# A nanobody against a HicB family antitoxin

A phenylalanine on a β-strand marks this site, with a tyrosine and an aspartate nearby and a helical patch alongside. The target is a type II toxin-antitoxin system HicB family antitoxin from Aerococcus sanguinicola, possibly a single domain of it. All structures and binding outcomes here are computational estimates, and none has been measured.

Target sequence: MKKLIYPCLIREEDNVYYAEFPDFESCFTDGETFDEAVANAKDLLEGILVVYAKQGKDFPVASRVHGSEEARMVLLEGNLD

Starting nanobody: QVQLQESGGGLVQPGGSLRLSCAASGSSISLYQMGWYRQAPGKQRELVAAIGRYGATNYADSVKGRFTISRDNAKNTVYLQMNSLKPEDTAVYYCTALDLPTLERYWGQGTQVTVSS

Here is the predicted structure of the unmutated complex.
């Protein structure tokens, strides 16, 4: 089965980490640490992929996005089980 | 389950300000990502602002610099401070709570904001 991989942009503001997925509308979360924000983002991604599958929607094609000084890019894998 | 009630809407002149409040009951907002959506007549509902459980904020481009979302978990309330209001901000404003593990979203009843001379 093919695994679904999407870029996630993570930035820090005032000791809070903000994680967002450019390929999904209004798809973001936060965390108190970088690792917590990444973990929460992975949970969010897997949840939204389940919703897409249940609705019969096509999964978005992953964008080509790059990190910057203000936002790190992390590739996150979502599994549909 | 969380119940949400908005207040603070009304009629205001262009350039004016309003502060919307969203009082939550039935559960603590500390468990939710909170937000404000709006819907103008004949248009799709759109995101205005959202605030994460830890305070990270996200704004629609059309309101950046004019609107500020905040949360007060101790009062179980979310706010939207709206400054420099324009006629295109006229809409019904809805408070939302999002449970991220389940992606279940809860909505308030909405409050009307009208910006007119």
């Amino acid at each position: 089965m093919k695994k679904l991989i999407y870029p996630c942009l993570i930035r820090e503001e005032d000791n809070v980490y903000y994680a967002e997925f450019p390929d999904f509308e209004s798809c973001f979360t936060d965390g108190e640490t970088f690792d917590e924000a990444v973990a929460n983002a992975k949970d969010l991604l897997e949840g939204i992929l389940v919703v897409y599958a249940k609705q019969g929607k096509d999964f978005p094609v992953a964008s080509r996005v790059h990190g910057s000084e203000e936002a790190r890019m992390v590739l996150l894998e979502g599994n549909l089980d | 389950q969380v119940q949400l009630q908005e207040s603070g809407g009304g009629l205001v002149q262009p350039g004016g300000s309003l502060r919307l409040s969203c009082a939550a009951s039935g559960s603590s907002i500390s468990l939710y990502q909170m937000g404000w959506y709006r819907q103008a007549p004949g248009k799709q509902r759109e995101l205005v602002a959202a605030i994460g459980r830890y305070g990270a904020t996200n704004y629609a481009d059309s309101v950046k610099g004019r609107f500020t979302i905040s949360r007060d978990n101790a009062k179980n309330t979310v706010y939207l401070q709206m400054n420099s209001l324009k006629p295109e901000d006229t809409a019904v404003y809805y408070c939302t709570a999002l449970d991220l593990p389940t992606l279940e979203r809860y909505w308030g009843q909405g409050t009307q904001v009208t910006v007119s001379s």

Numbering runs sequentially along each chain, without an antibody scheme. Edited positions always belong to the nanobody, and each round is compared with the baseline, the best design so far.

Initially, Gln33 in the nanobody's CDR1 loop meets target Phe28. CDR2 hydrogen-bonds through its backbone to target Asp30, while Leu100 and Leu103 in CDR3 rest on the target's helical Leu44, Gly47 and Ile48.

## Round 1: p.Asn58Gln, p.Arg105Asp

The pair ranks about level, so the baseline stays. In CDR2, the longer Gln58 keeps the hydrogen bond to target Tyr18 but stops packing against that ring. Position 105, in CDR3, has no lasting contact with either charge.

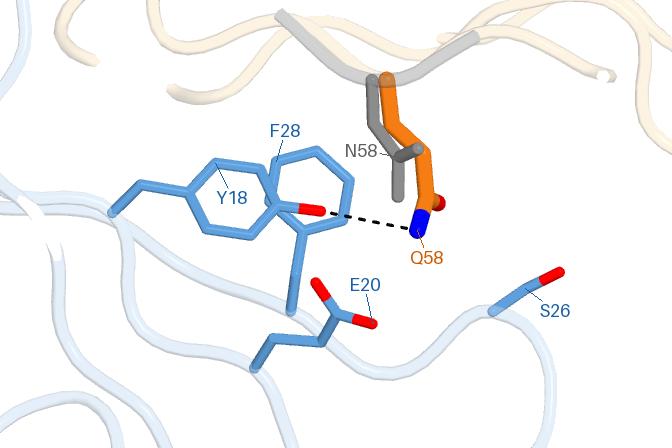
The p.Asn58Gln edit near target Tyr18 and Phe28, with the old side chain gray, the new one orange and target residues blue. Only one of the repeated predictions is pictured each time, with dashes for its possible hydrogen bonds; the text follows the consensus of the predictions, so the two can differ.

## Round 2: p.Gln33Asn, p.Asn58Gln, p.Leu100Gly, p.Leu103Ala

This set ranks far better and becomes the baseline. Asn33 keeps the hydrogen bond to the target's Phe28 backbone and adds one to Thr29. Gln58 switches its bond from target Tyr18 to Arg11.

Ala103 still covers target Gly47 and Ile48, while Gly100 only grazes the helix and nanobody Leu98 takes over packing on target Leu44. Framework Tyr37 also reaches target Ser26. Smaller side chains may let the nanobody settle closer, although no single edit can be credited.

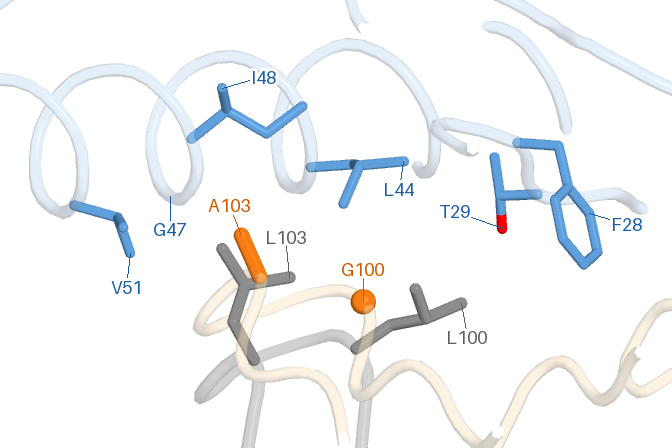
The p.Leu103Ala and p.Leu100Gly edits beside target Leu44, Gly47 and Ile48.

## Round 3: p.Asn33Met, p.Thr102Gln

The calculation strongly disfavors these edits. Met33 still lies against target Phe28 and Thr29 but loses the hydrogen bonds to both, a plausible cost of replacing an amide with a nonpolar chain. Position 102 in CDR3 remains peripheral, and nanobody Leu98 loses its packing on target Leu44.

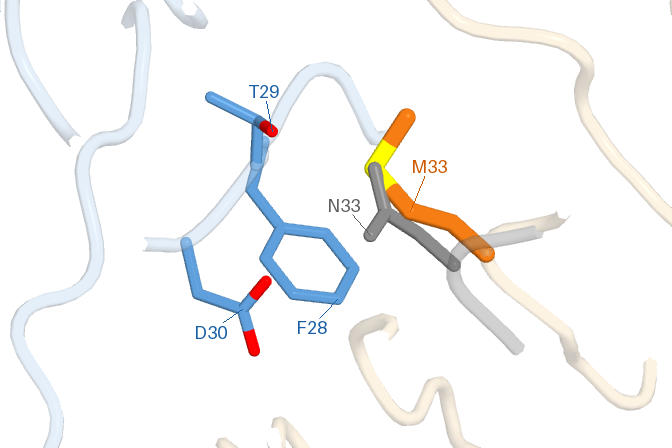
The p.Asn33Met edit beside target Phe28, Thr29 and Asp30.

## Round 4: p.Asn33Asp, p.Ala50Thr, p.Ala56Ser, p.Thr102Arg

This variant ranks worse. In CDR2, Thr50 and Ser56 add hydrogen bonds to target Tyr18 and Asp30, respectively, while Arg102 only brushes target Val51. Asp33, however, loses the bond to the target's Phe28 backbone and brings negative charge near Asp30, which may outweigh those additions.

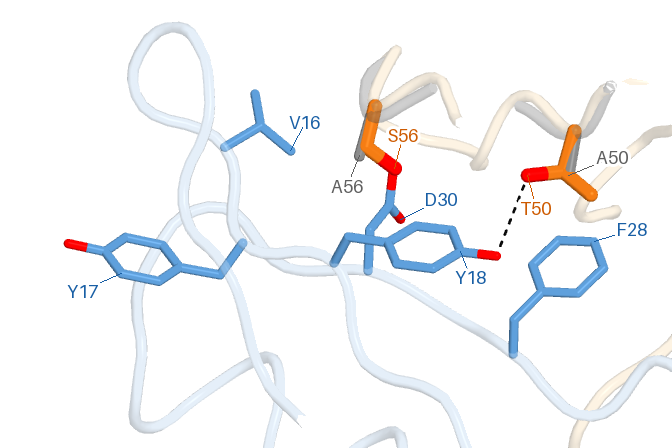
The p.Ala56Ser and p.Ala50Thr edits near target Tyr18, Phe28 and Asp30.

## Round 5: p.Ile51Tyr, p.Tyr54Trp, p.Pro101Arg

The calculation favors this trio, and all three edits carry forward. In CDR2, Trp54 keeps tyrosine's contacts with target Asp30, Gly31 and Glu32, and its larger ring also reaches Asn40. Positions 51 and 101 stay marginal. Nanobody Gly100 gains a backbone-to-backbone hydrogen bond with target Leu44, while Thr57 loses its backbone bond to target Arg11. The broader ring is a plausible contributor, though it is not tested alone.

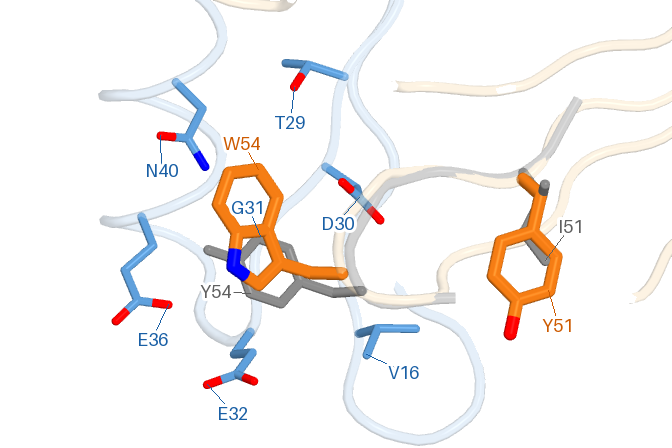
The p.Tyr54Trp and p.Ile51Tyr edits, with target Asp30, Gly31, Glu32 and Asn40.

## Round 6: p.Thr57Asp, p.Gly100Asn, p.Arg101Leu, p.Arg105Ser

The result ranks far worse, and the variant cannot be placed reliably on the target. In the baseline, Gly100 bonds to the target's Leu44 backbone and Arg105 to the Glu25 and Ser26 backbone. A side chain at 100 might obstruct that close approach, but the cause remains open.

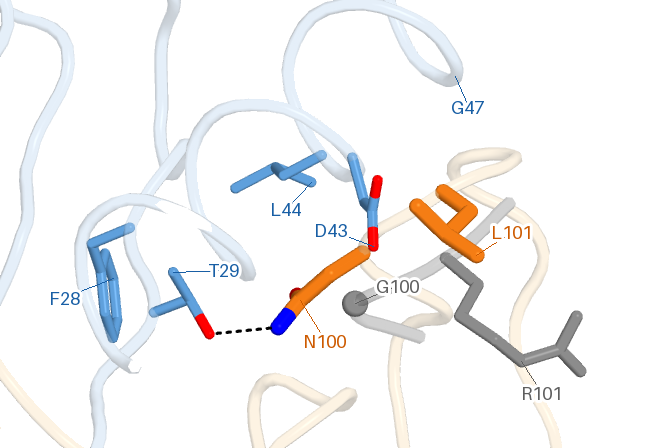
The p.Gly100Asn and p.Arg101Leu edits near target Asp43, Leu44 and Gly47.

## Round 7: p.Arg53Lys, p.Ala56Lys, p.Gly100Thr, p.Ala103Gln

These edits are heavily disfavored and yield no trustworthy complex. Ala56, Gly100 and Ala103 all sit close against the target in the baseline, and all grow here. Crowding is therefore a reasonable guess.

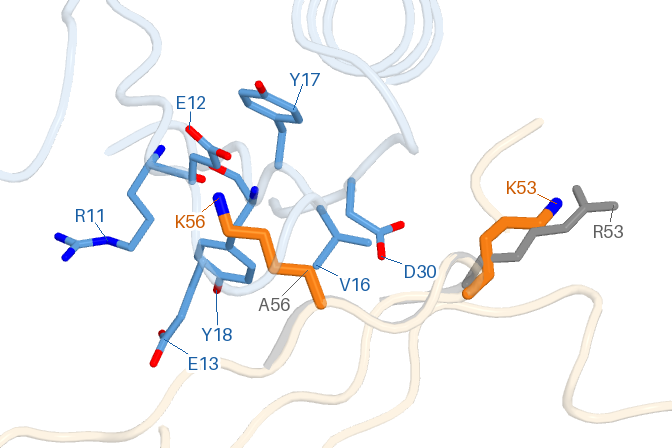
The p.Ala56Lys and p.Arg53Lys edits overlaid on the baseline's pose, near target Val16, Tyr18 and Asp30.

## Round 8: p.Trp54Tyr, p.Asp99Ile

The pair ranks far below the baseline. Tyr54 gives up the reach to target Asn40, and Ile99 in CDR3 loses aspartate's faint touch on target Leu44. These modest changes do not fully explain so large a drop.

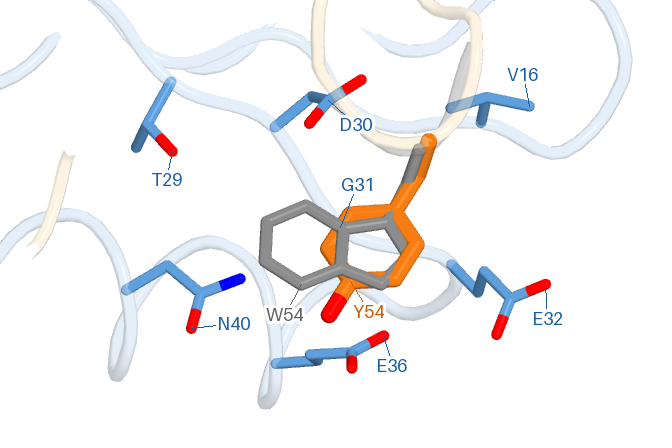
The p.Trp54Tyr edit beside target Gly31, Glu32 and Asn40.

## Round 9: p.Asn33Asp, p.Arg53Ile, p.Trp54Tyr, p.Gln58Asn

The calculation ranks this combination far worse. Asp33 again loses the bond to the target's Phe28 backbone and sits near the like-charged Asp30. Tyr54 trades packing on target Asn40 for a hydrogen bond to Glu36, and nanobody Gly100 loses its bond to the helix. Ile53 preserves the backbone bond to target Asp30 and Asn58 gains a bond to target Arg11, apparently without compensating.

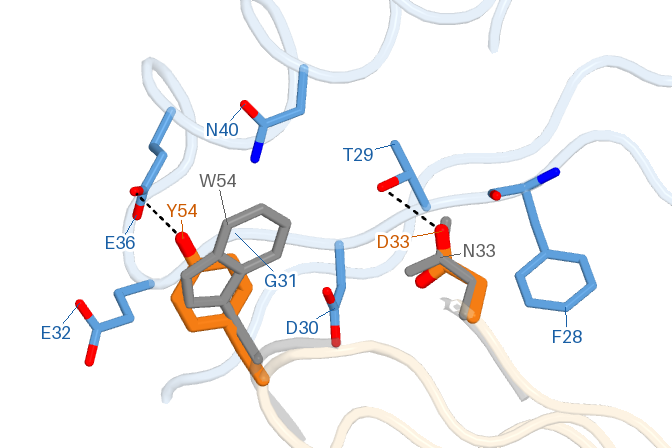
The p.Trp54Tyr and p.Asn33Asp edits near target Phe28, Asp30, Glu36 and Asn40.

## Round 10: p.Tyr51Lys, p.Gly52Ala, p.Arg101Ile

This set is strongly disfavored. Lys51 and Ile101 make little or no contact, while Ala52 in CDR2 presses on target Phe28, Thr29 and Asp30, where glycine hardly touched. Nanobody Thr57 and Gln58 gain hydrogen bonds, but Asn33 loses its bond to target Thr29 and Gly100 its bond to target Leu44. The added methyl may shift the nanobody's seating.

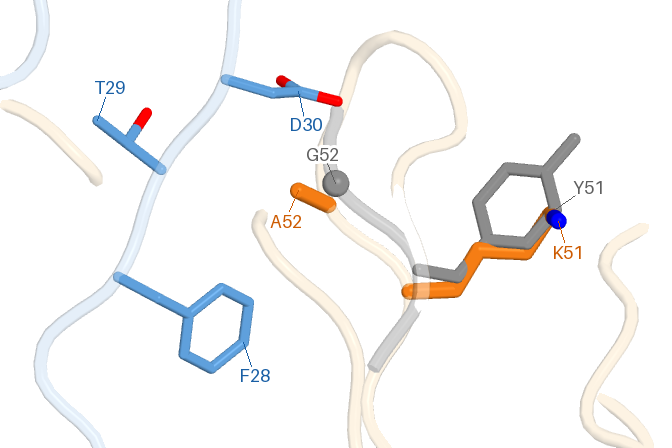
The p.Gly52Ala and p.Tyr51Lys edits, with target Phe28, Thr29 and Asp30.

## Round 11: p.Trp54Lys, p.Leu98Met, p.Arg105Asn

Together these rank far worse. Lys54 forms a salt bridge with target Glu36 but no longer reaches Asn40. Met98 touches target Leu44 more lightly than leucine, Asn105 loses arginine's bonds to the target backbone, and Gly100 loses its bond to the helix. An exposed charge pair seems a poor exchange for these contacts.

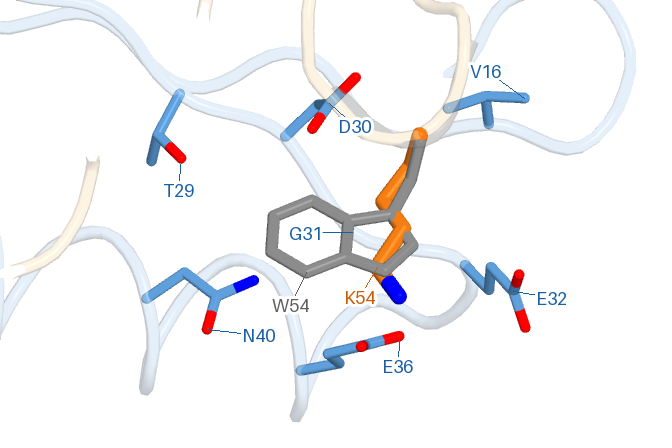
The p.Trp54Lys edit near target Glu32, Glu36 and Asn40.

## Round 12: p.Ala56Tyr, p.Asp99Met, p.Thr102Tyr

The variant falls far down the ranking, with no dependable binding geometry. Ala56 normally nestles against target Val16, Tyr18 and Asp30, where an aromatic ring may not fit. The edits at the peripheral positions 99 and 102 could also contribute.

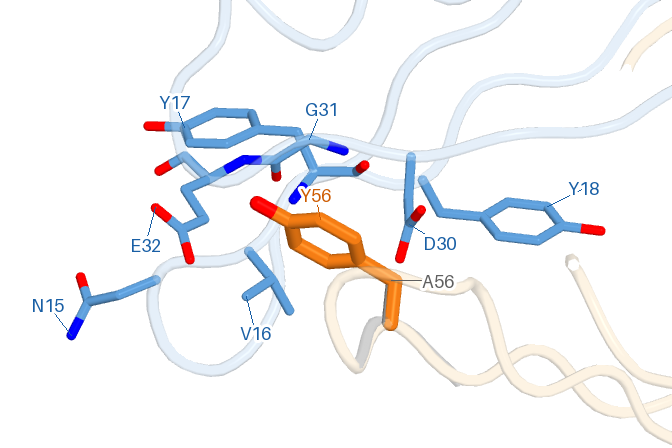
The p.Ala56Tyr edit overlaid on the baseline's pose, near target Val16, Tyr18 and Asp30.

## Round 13: p.Gln58Asn, p.Arg105Gln

This pair ranks better and forms the new baseline. Asn58 keeps packing on target Tyr18 and adds a hydrogen bond to Arg11, and nanobody Thr57 regains its backbone bond to that arginine. Gln105 gives up the bonds to the target's Glu25 and Ser26 backbone, so these appear dispensable. The shorter amide at 58 may suit the present spacing.

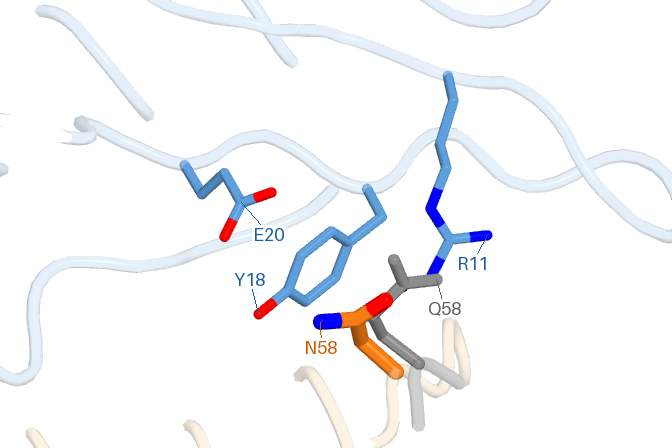
The p.Gln58Asn edit beside target Arg11, Tyr18 and Glu20.

## Round 14: p.Gly55Asn, p.Asn58Gln

The calculation strongly disfavors the pair. Asn55 in CDR2 keeps glycine's backbone bond to target Asp30. Gln58 packs against target Arg11 without bonding to it, and nanobody Thr57 loses its bond there too. Because Gln58 is tolerated in rounds 1 and 2, any cost from it probably depends on its surroundings.

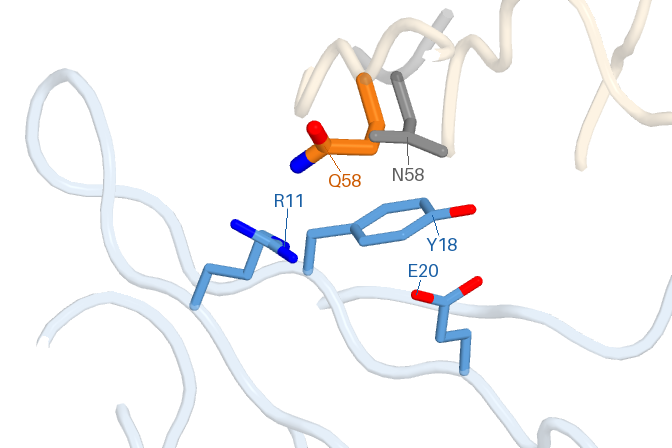
The p.Asn58Gln edit beside target Arg11, Tyr18 and Glu20.

## Round 15: p.Asn33His, p.Trp54Lys

These edits rank far worse. His33 bonds to target Thr29 but not to the Phe28 backbone. Lys54 makes salt bridges with target Glu32 and Glu36 yet loses packing on Gly31, Glu32 and Asn40. Again, complementary charge does not seem to make up for the lost fit.

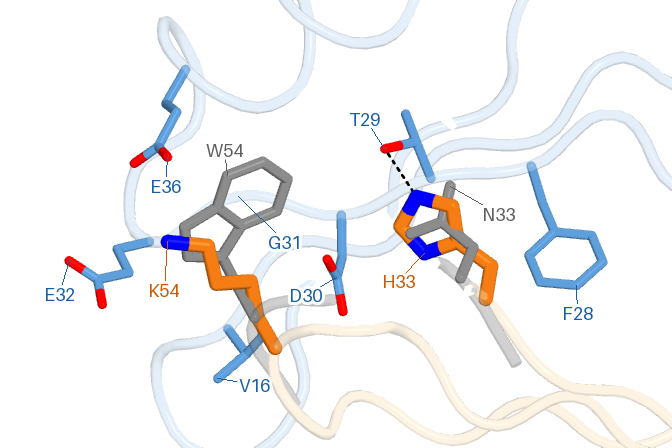
The p.Trp54Lys and p.Asn33His edits near target Phe28, Thr29, Glu32 and Glu36.

## Round 16: p.Tyr51Ser, p.Leu98Gly, p.Asp99Phe, p.Arg101Ile

The set is heavily disfavored, and its placement on the target is uncertain. Of the replaced residues, only Leu98 packs firmly, against target Leu44. Removing that hydrophobic side chain may matter, as may changes in loop shape from the other edits.

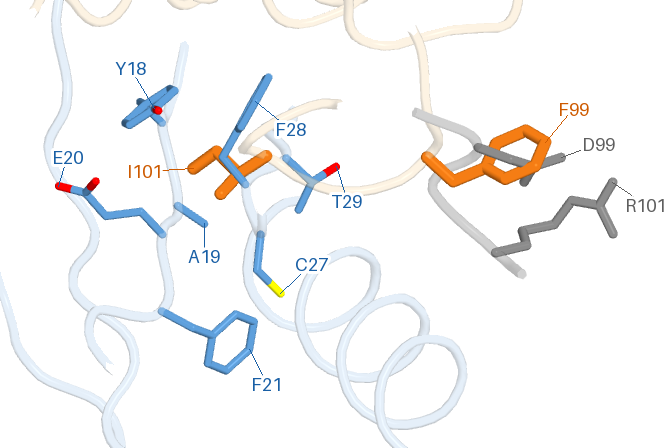
The p.Asp99Phe and p.Arg101Ile edits overlaid on the baseline's pose, with target Tyr18, Phe21 and Phe28.

## Round 17: p.Leu31Asp, p.Gly55Asn

The ranking is essentially unchanged, and the baseline stays. Position 31 in CDR1 has no stable contact before or after, and Asn55 retains the backbone bond to target Asp30. This tolerance suggests that the drop in round 14 owes more to Gln58 than to Asn55.

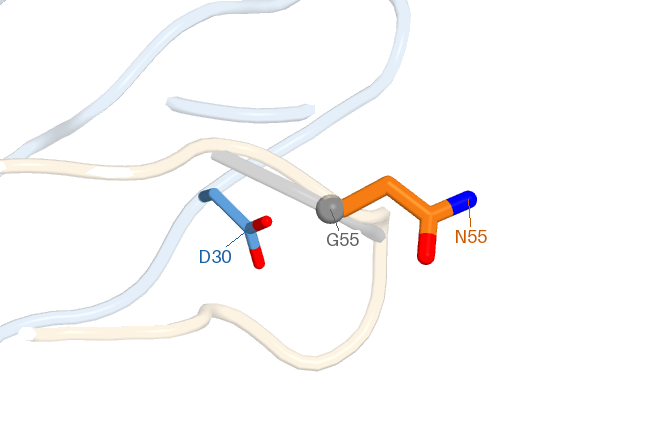
The p.Gly55Asn edit beside target Asp30.

## The resulting design

The round 13 design is the best overall and ranks far better than the start, with a confidently predicted interface. It carries p.Gln33Asn, p.Ile51Tyr, p.Tyr54Trp, p.Leu100Gly, p.Pro101Arg, p.Leu103Ala and p.Arg105Gln, with position 58 back to asparagine.

Final nanobody: QVQLQESGGGLVQPGGSLRLSCAASGSSISLYNMGWYRQAPGKQRELVAAYGRWGATNYADSVKGRFTISRDNAKNTVYLQMNSLKPEDTAVYYCTALDGRTAEQYWGQGTQVTVSS

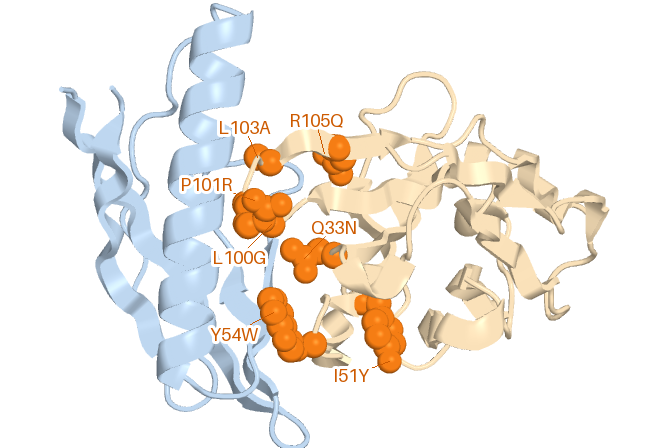
The whole final complex, with the target pale blue, the nanobody pale orange and side chains that differ from the start as orange spheres.

## What this target wants

Along the target's strands, the predictions favor short, neutral amides: nanobody Asn33 bonding to target Thr29 and the Phe28 backbone, and nanobody Asn58 bonding to target Arg11 while packing on Tyr18. The backbone of nanobody residues 53 to 56 holds target Asp30, with small residues at 52 and 56 and a broad tryptophan at 54 reaching target Asn40.

At the helix, they favor hydrophobic Leu98 against target Leu44, with Gly100 and Ala103 apparently allowing a close approach. Nanobody Tyr37 adds contact with target Ser26.

The calculation disfavors variants with negative charge or lost hydrogen bonds at 33, lysine or a return to tyrosine at 54, or added bulk at 52, 100 and, beyond serine, especially 56. Since every edit arrives with others, these preferences are inferences, but they point to close fit and well-placed hydrogen bonds over extra size or charge.